Designing a minibinder against an archaeal L-threonylcarbamoyladenylate synthase

The starting design is a helical minibinder of 65 residues, and the prediction cannot say with confidence where or how it sits on its target, an archaeal L-threonylcarbamoyladenylate synthase.

Target sequence: METVNKDEFLSKKHFMITKLRQAIYVYPTDTIYGIGCNAEEADQVSKIRELKQRADMPFSVIAPSKEWIKDNCEVDEKARGWIEKLPGPYTLILKLKNKGAVASTVNIGKSTLGVRIPDNWFSMMVAQAGVPVITTSANVAGRDFMTCPEDLDSDIKKGVDYLIDDGTINGKPSTLVFLDKESVDLKER

Starting binder sequence: MRIRNEDDQFDMLFYLYDRKQAIKAKYGPDGEEMKAQKAAVREVIAELEAAGMPKDQIDAVKVLL

Predicted structure:
């Protein structure tokens, strides 16, 4: 595992953007540290499930743009209003209109997908990579959230290519916003 | 310098993002300083478009600005 801070990442950004498409990484968000990969790569998604010890839970993605969300998800008026609030500490649960937008192992073949755009510099790198990136907490299921580099679990570390170190960040995970039904439901986590 | 190559264009967008975060931290997200920042961002976006930066790359990152 290679540790890369913000300045080091940006100094070699073209190389690192290529690795966002091809590698497994722990990365900063506006909420907590996440673990991710290119959501189009089924084998890498499956490896993240093994590291998290969580075979049955759908993952969400960082979308590379709002246009990606509109192209791949069903967007009614209430969903449009929430998409306008991005970037932010929200995960929007939307119906997919394009089931091929992500590997089927991401959402376990469900008709919905969680999408977010964190208000963090790393979201600009995902935008430049032009792919949806898996976003899930960088911890084994049931263990504490990762909010600083020292929190990185050894069981997670063994399967990670890069730790993107941005120091200590917020310890509260994103709010779920359910937009796949007629009424809007919110769930704090 | 005109923003002619991808590296310079990207460095400018990242600078604008960092400036937004500094203004938000010091003055909040809704003040006159943020309004001025958003006006400056619109001017830079127009320059990048005129310099030939692909619209899809601009659109992907301007949500963060």
């Amino acid at each position: 595992m290679e540790t890369v801070n913000k300045d080091e990442f940006l100094s070699k950004k073209h190389f690192m953007i290529t690795k966002l498409r091809q590698a497994i990484y722990v990365y900063p968000t506006d909420t907590i540290y996440g673990i991710g990969c290119n959501a189009e790569e089924a084998d890498q998604v499956s490896k993240i499930r093994e590291l998290k010890q969580r075979a049955d839970m759908p993952f969400s993605v960082i979308a590379p743009s709002k246009e990606w969300i509109k192209d791949n998800c069903e967007v009614d008026e209430k969903a449009r209003g929430w998409i306008e609030k991005l970037p932010g500490p929200y995960t929007l649960i939307l119906k997919l209109k394009n089931k091929g937008a992500v590997a089927s192992t991401v959402n376990i073949g469900k008709s919905t997908l969680g999408v977010r755009i964190p208000d963090n510099w790393f979201s600009m790198m995902v935008a430049q990579a032009g792919v949806p990136v898996i976003t899930t907490s960088a911890n084994v299921a049931g263990r504490d959230f990762m909010t600083c580099p020292e929190d990185l679990d050894s069981d997670i570390k063994k399967g990670v290519d890069y730790l993107i170190d941005d120091g200590t960040i917020n310890g509260k995970p994103s709010t779920l916003v359910f937009l796949d039904k007629e009424s809007v439901d919110l769930k704090e986590r | 310098m005109r923003i002619r190559n991808e590296d310079d264009q990207f460095d400018m967008l990242f600078y604008l993002y960092d400036r937004k975060q500094a203004i938000k931290a010091k003055y909040g997200p809704d003040g006159e300083e943020m309004k001025a920042q958003k006006a400056a961002v619109r001017e830079v976006i127009a320059e990048l478009e005129a310099a030939g930066m692909p619209k899809d790359q601009i659109d992907a990152v301007k949500v963060l600005l």

Every structure here, and every gain, loss or tie, is a computational estimate, not a measurement. Each round makes one substitution in the binder and compares the result with the parent, meaning the best design so far.

1. True or false: Y17→S, in the binder's first helix, changes predicted binding very little. False; it deteriorates. Serine keeps a hydroxyl but gives up the whole aromatic ring, and with it much of the surface that could be buried. Neither version settles onto the target, so we cannot point to a lost contact.

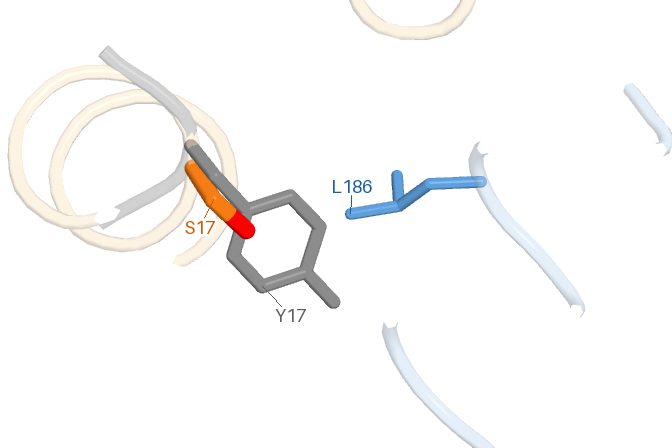
Y17→S near target L186, with the old binder laid onto the new pose; in the close-ups the old side chain is gray, the new one orange and the target's residues blue. Each close-up shows one of several predicted models, with close polar atoms joined by dashes; the text follows the consensus of the predictions, so the two can differ.

2. Is the Y17→I variant predicted to be a stronger binder than the parent? No, weaker. Isoleucine offers hydrophobic surface that serine lacks, but it is shorter than tyrosine and branches close to the backbone. The placement stays uncertain, and we can only tentatively infer that being hydrophobic is not enough at this position.

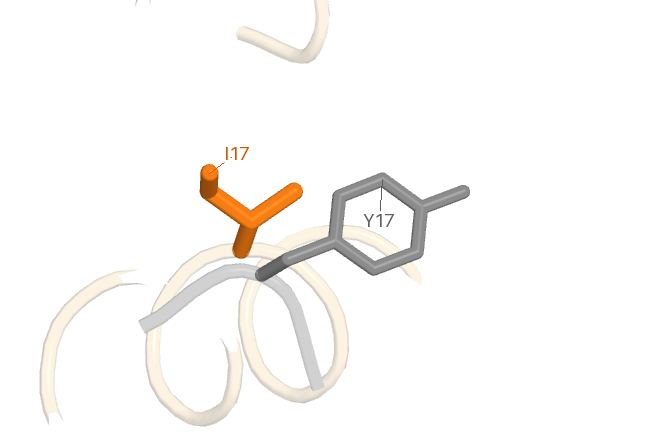
Y17→I, with the old binder laid onto the new pose and no target residue close enough to draw.

3. Is L64→N, near the end of the binder's third helix, expected to enhance or reduce affinity? It is expected to reduce it. Leucine and asparagine are of similar size, but the amide needs hydrogen-bond partners wherever it is buried. That is a possible cost, although no dependable contacts exist before or after to confirm it.

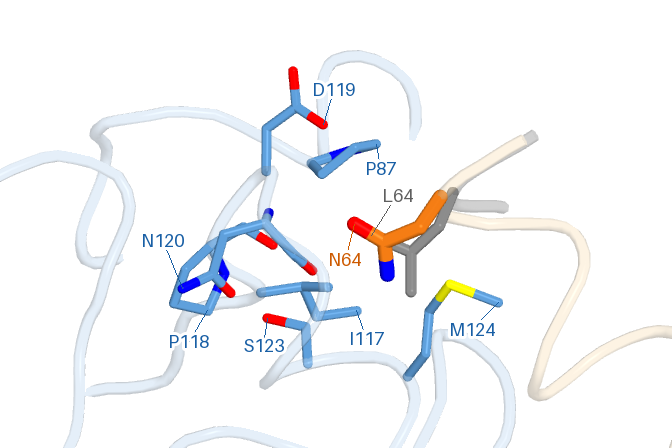
L64→N, with target P87, I117, P118, D119, N120, S123 and M124.

4. Does L64→R leave predicted binding unchanged? No, it goes down. Arginine is long, flexible and positively charged, and it too leaves the binder without a reliable position. Two quite different polar replacements have now fallen behind leucine, which suggests a preference for a nonpolar side chain here.

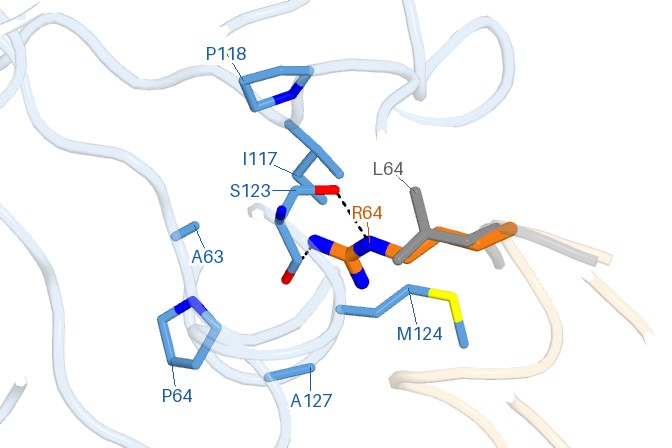
L64→R, with target A63, P64, I117, P118, S123, M124 and A127.

5. Should we consider D18→P a downgrade from the parent? Yes, the prediction makes it a downgrade. Position 18 lies within the binder's first helix, where proline cannot donate the usual backbone hydrogen bond. The substitution also removes a negative charge. Either might matter, and with both designs poorly placed we cannot tell which.

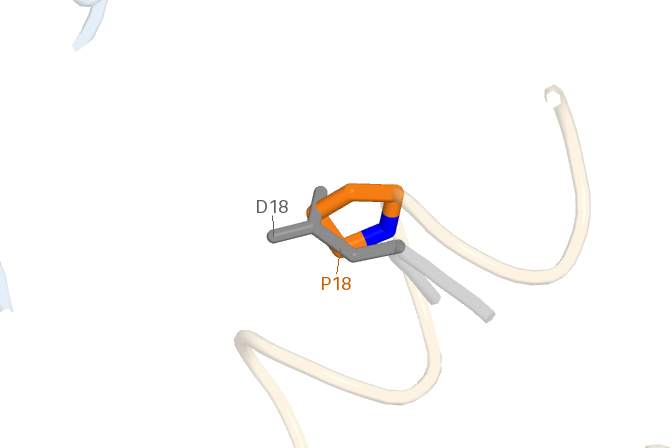
D18→P, with the old binder laid onto the new pose and no target residue near enough to show.

6. True or false: K20→P makes little difference to modelled binding. False; it gets worse. Proline again enters the first helix, this time at the expense of a positive charge. Disruption of the helix would account for both proline results, but that is an inference from general chemistry, since the binding arrangement remains unresolved.

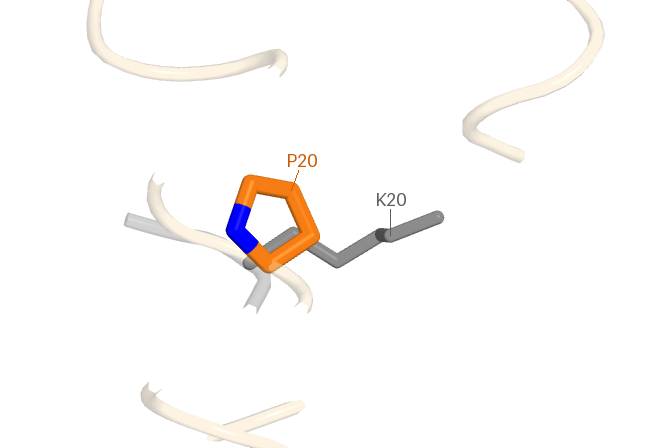
K20→P, with the old binder laid onto the new pose and no target residue within drawing range.

7. Is the Y17→H variant expected to bind more strongly than the parent? No, more weakly. Histidine keeps an aromatic ring, though a smaller and more polar one, and there is still no trustworthy interface to inspect. Serine, isoleucine and histidine are all smaller than tyrosine, so size may be the common thread.

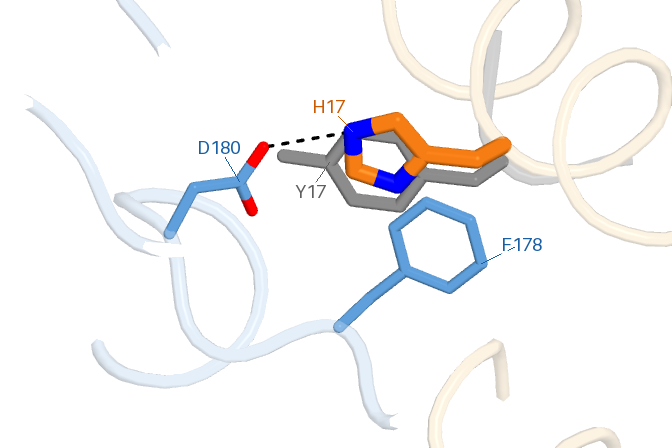
Y17→H near target F178 and D180, with the old binder laid onto the new pose.

8. Should F14→E, also in the first helix, raise or lower predicted affinity? It is expected to lower it. A large hydrophobic ring gives way to a carboxylate, which is costly to take out of water. This would hurt if position 14 needs to be buried, but neither model is certain enough to show that.

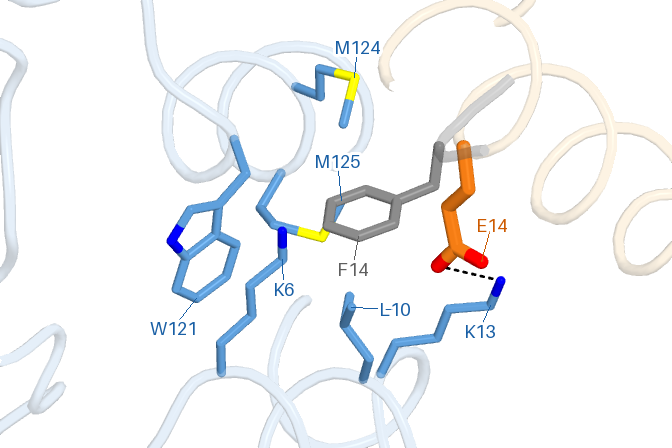
F14→E, with target K6, L10, K13, W121, M124 and M125.

9. Does Q9→Y, early in the first helix, leave computed binding unchanged? No, it goes up by a large margin. Where Q9 had no assignable partner, Y9 forms a hydrogen bond to target Q128, and the binder now takes up a confident position. Tyrosine holds its hydroxyl at the end of a rigid ring, which may help it reach the glutamine. One hydrogen bond hardly explains so large a gain; more likely the substitution helps a whole face of the binder settle into place. The Y9 design becomes the parent.

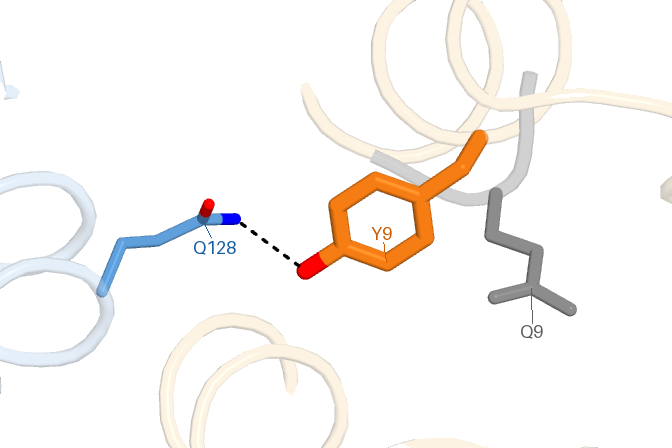
Q9→Y, with target Q128.

10. Would F10→Y, at the neighboring binder position, count as a downgrade? No, it is predicted to be essentially a lateral move. F10 rests against target K13, M125 and Q128. Y10 stays against K13 and Q128 and adds a hydrogen bond to Q128, but loses M125. Elsewhere, binder D7 loses its salt bridge to target K13, and binder D59 its contact with target S65. The new bond may simply offset these losses, and the parent keeps F10.

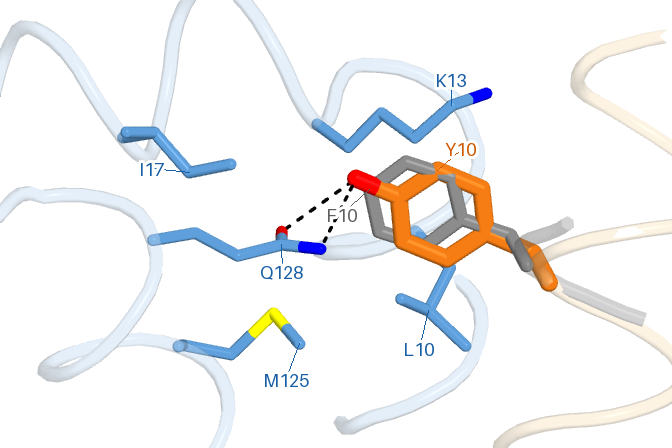
F10→Y, with target L10, K13, I17, M125 and Q128.

11. True or false: D56→N, in the third helix, has very little effect on predicted binding. False; it improves. D56 already lies against target Q128, and N56 keeps that contact while adding a hydrogen bond to the backbone of the same residue. The two side chains have nearly the same shape, but asparagine is neutral and can donate a hydrogen bond, which a charged aspartate cannot. That plausibly suits it to an exposed backbone carbonyl. N56 joins Y9 in the parent.

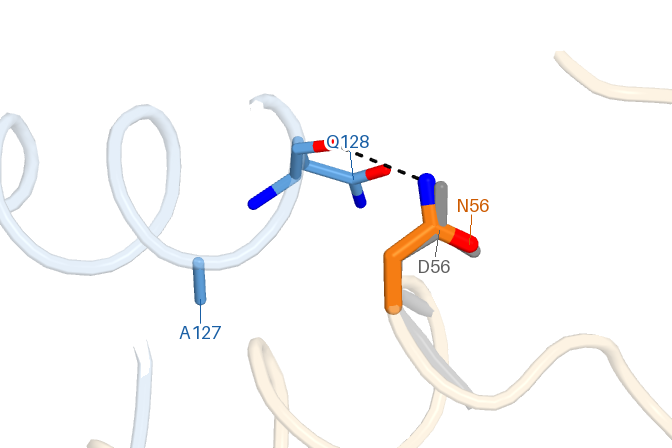
D56→N, with target A127 and Q128.

12. Is the K62→V variant, altered further along the third helix, a stronger binder in the model? No, far weaker. K62 forms a salt bridge with target E67, whereas the short, uncharged valine finds no lasting partner. The binder also shifts. Its E6 loses contact with target K13 and H14, including a hydrogen bond to H14. New hydrogen bonds, from binder D7 to target H14 and from binder Y17 to target D119 and its backbone, evidently do not compensate. The lysine may help hold the whole binder in register, and it stays.

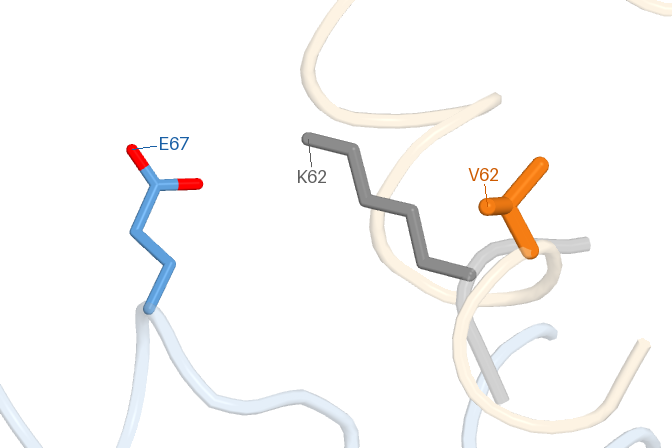
K62→V, with target E67.

13. Is F10→Q expected to strengthen or weaken binding? It is expected to weaken it greatly. In the current parent, F10 lies against target K13 and M125. Q10 retains K13, loses M125 and forms a hydrogen bond to target Q128, while the bonds from binder Y9 to Q128 and from binder E6 to target H14 disappear. Recall that tyrosine also lost M125 and bonded to Q128, yet held level. The difference probably lies in the aromatic ring, or in glutamine displacing Y9 as the partner of Q128. F10 is retained.

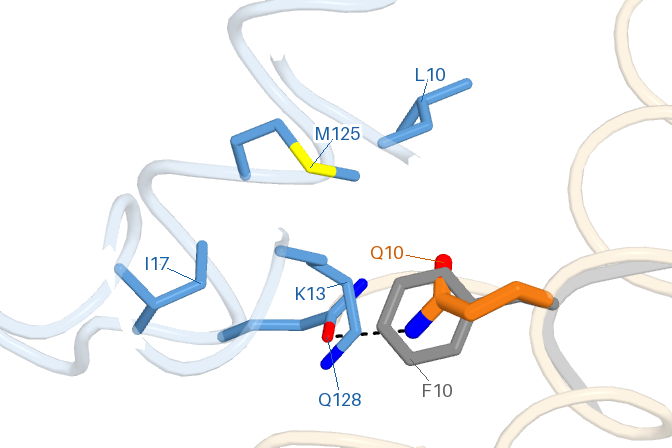
F10→Q, with target L10, K13, I17, M125 and Q128.

14. Does Y17→W leave modelled binding where it was? No, it goes up. Y17 sits against target N120, W121 and M124 and makes a hydrogen bond to the backbone of W121. W17 gives up that bond, keeps all three neighbors and extends to target D119. The broader ring apparently gains more through packing than the hydroxyl supplied. This fits the poorer showing of the three smaller residues, though those were tried before the binder had a settled position. W17 is carried forward.

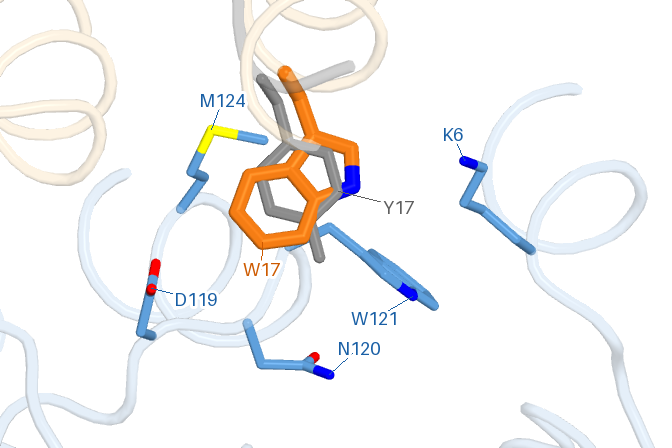
Y17→W, with target K6, D119, N120, W121 and M124.

15. Should A60→N, in the third helix, be regarded as a downgrade? Yes, a large one according to the prediction. The methyl group of A60 nestles against target M124 and Q128, and with N60 the binder can no longer be placed reliably at all. The likely reason is that the helix approaches too closely here to accommodate a larger, polar side chain, though one variant cannot separate size from polarity. The parent keeps A60.

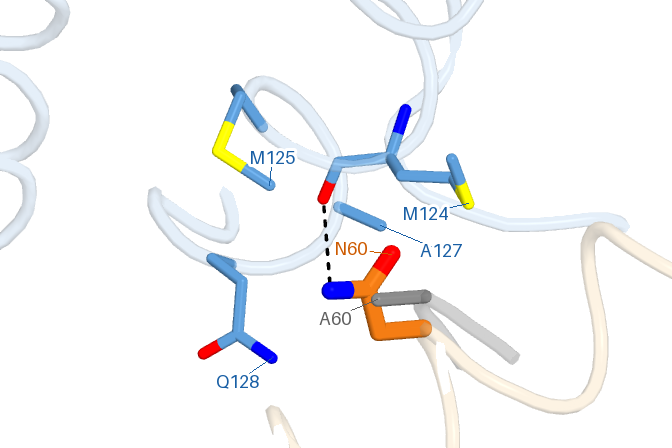
A60→N, with target M124, M125, A127 and Q128.

The best design overall carries Q9→Y, D56→N and Y17→W. It is predicted to bind far better than the starting design, through a confidently modelled interface.

Final binder sequence: MRIRNEDDYFDMLFYLWDRKQAIKAKYGPDGEEMKAQKAAVREVIAELEAAGMPKNQIDAVKVLL

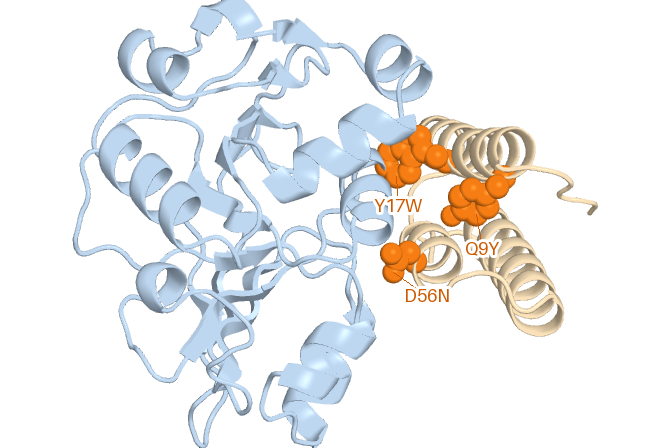
The whole final complex, with the target in pale blue, the binder in pale orange and the side chains that differ from the start as orange spheres.

What, then, does this target want from a binder? The predictions favor two helices covering the nonpolar patch around target W121, M124 and M125. From the first helix they favor large rings: F10 against target K13, I17, M125 and Q128; F14 against target K6, L10, W121, M124 and M125; and W17 over target D119, N120, W121 and M124. Tyrosine does about as well as phenylalanine at position 10. From the third helix they favor a small residue at position 60 and leucine at 64. Both touch target M124, as do binder L13 and V63, which were not varied.

Around this core, the models favor neutral hydrogen-bonding partners for target Q128, namely Y9 and N56, the latter reaching its backbone. Complementary charges line the rim: binder D7 pairs with target K13, binder D18 with target K6, and binder K20 and K24 with target D119, while binder E6 hydrogen-bonds to target H14. Lysine is strongly preferred to valine at position 62, although its salt bridge to target E67 is not evident in the final model, where binder D59 lies near that like charge.

The predictions argue against proline within the first helix, smaller residues at 17, glutamine at 10, glutamate at 14, and polar replacements at 60 or 64, with the evidence least firm for substitutions tried before the binder had a settled position. They also give no automatic reward for a new hydrogen bond, whose value appears to depend on the packing and neighboring contacts given up to make it.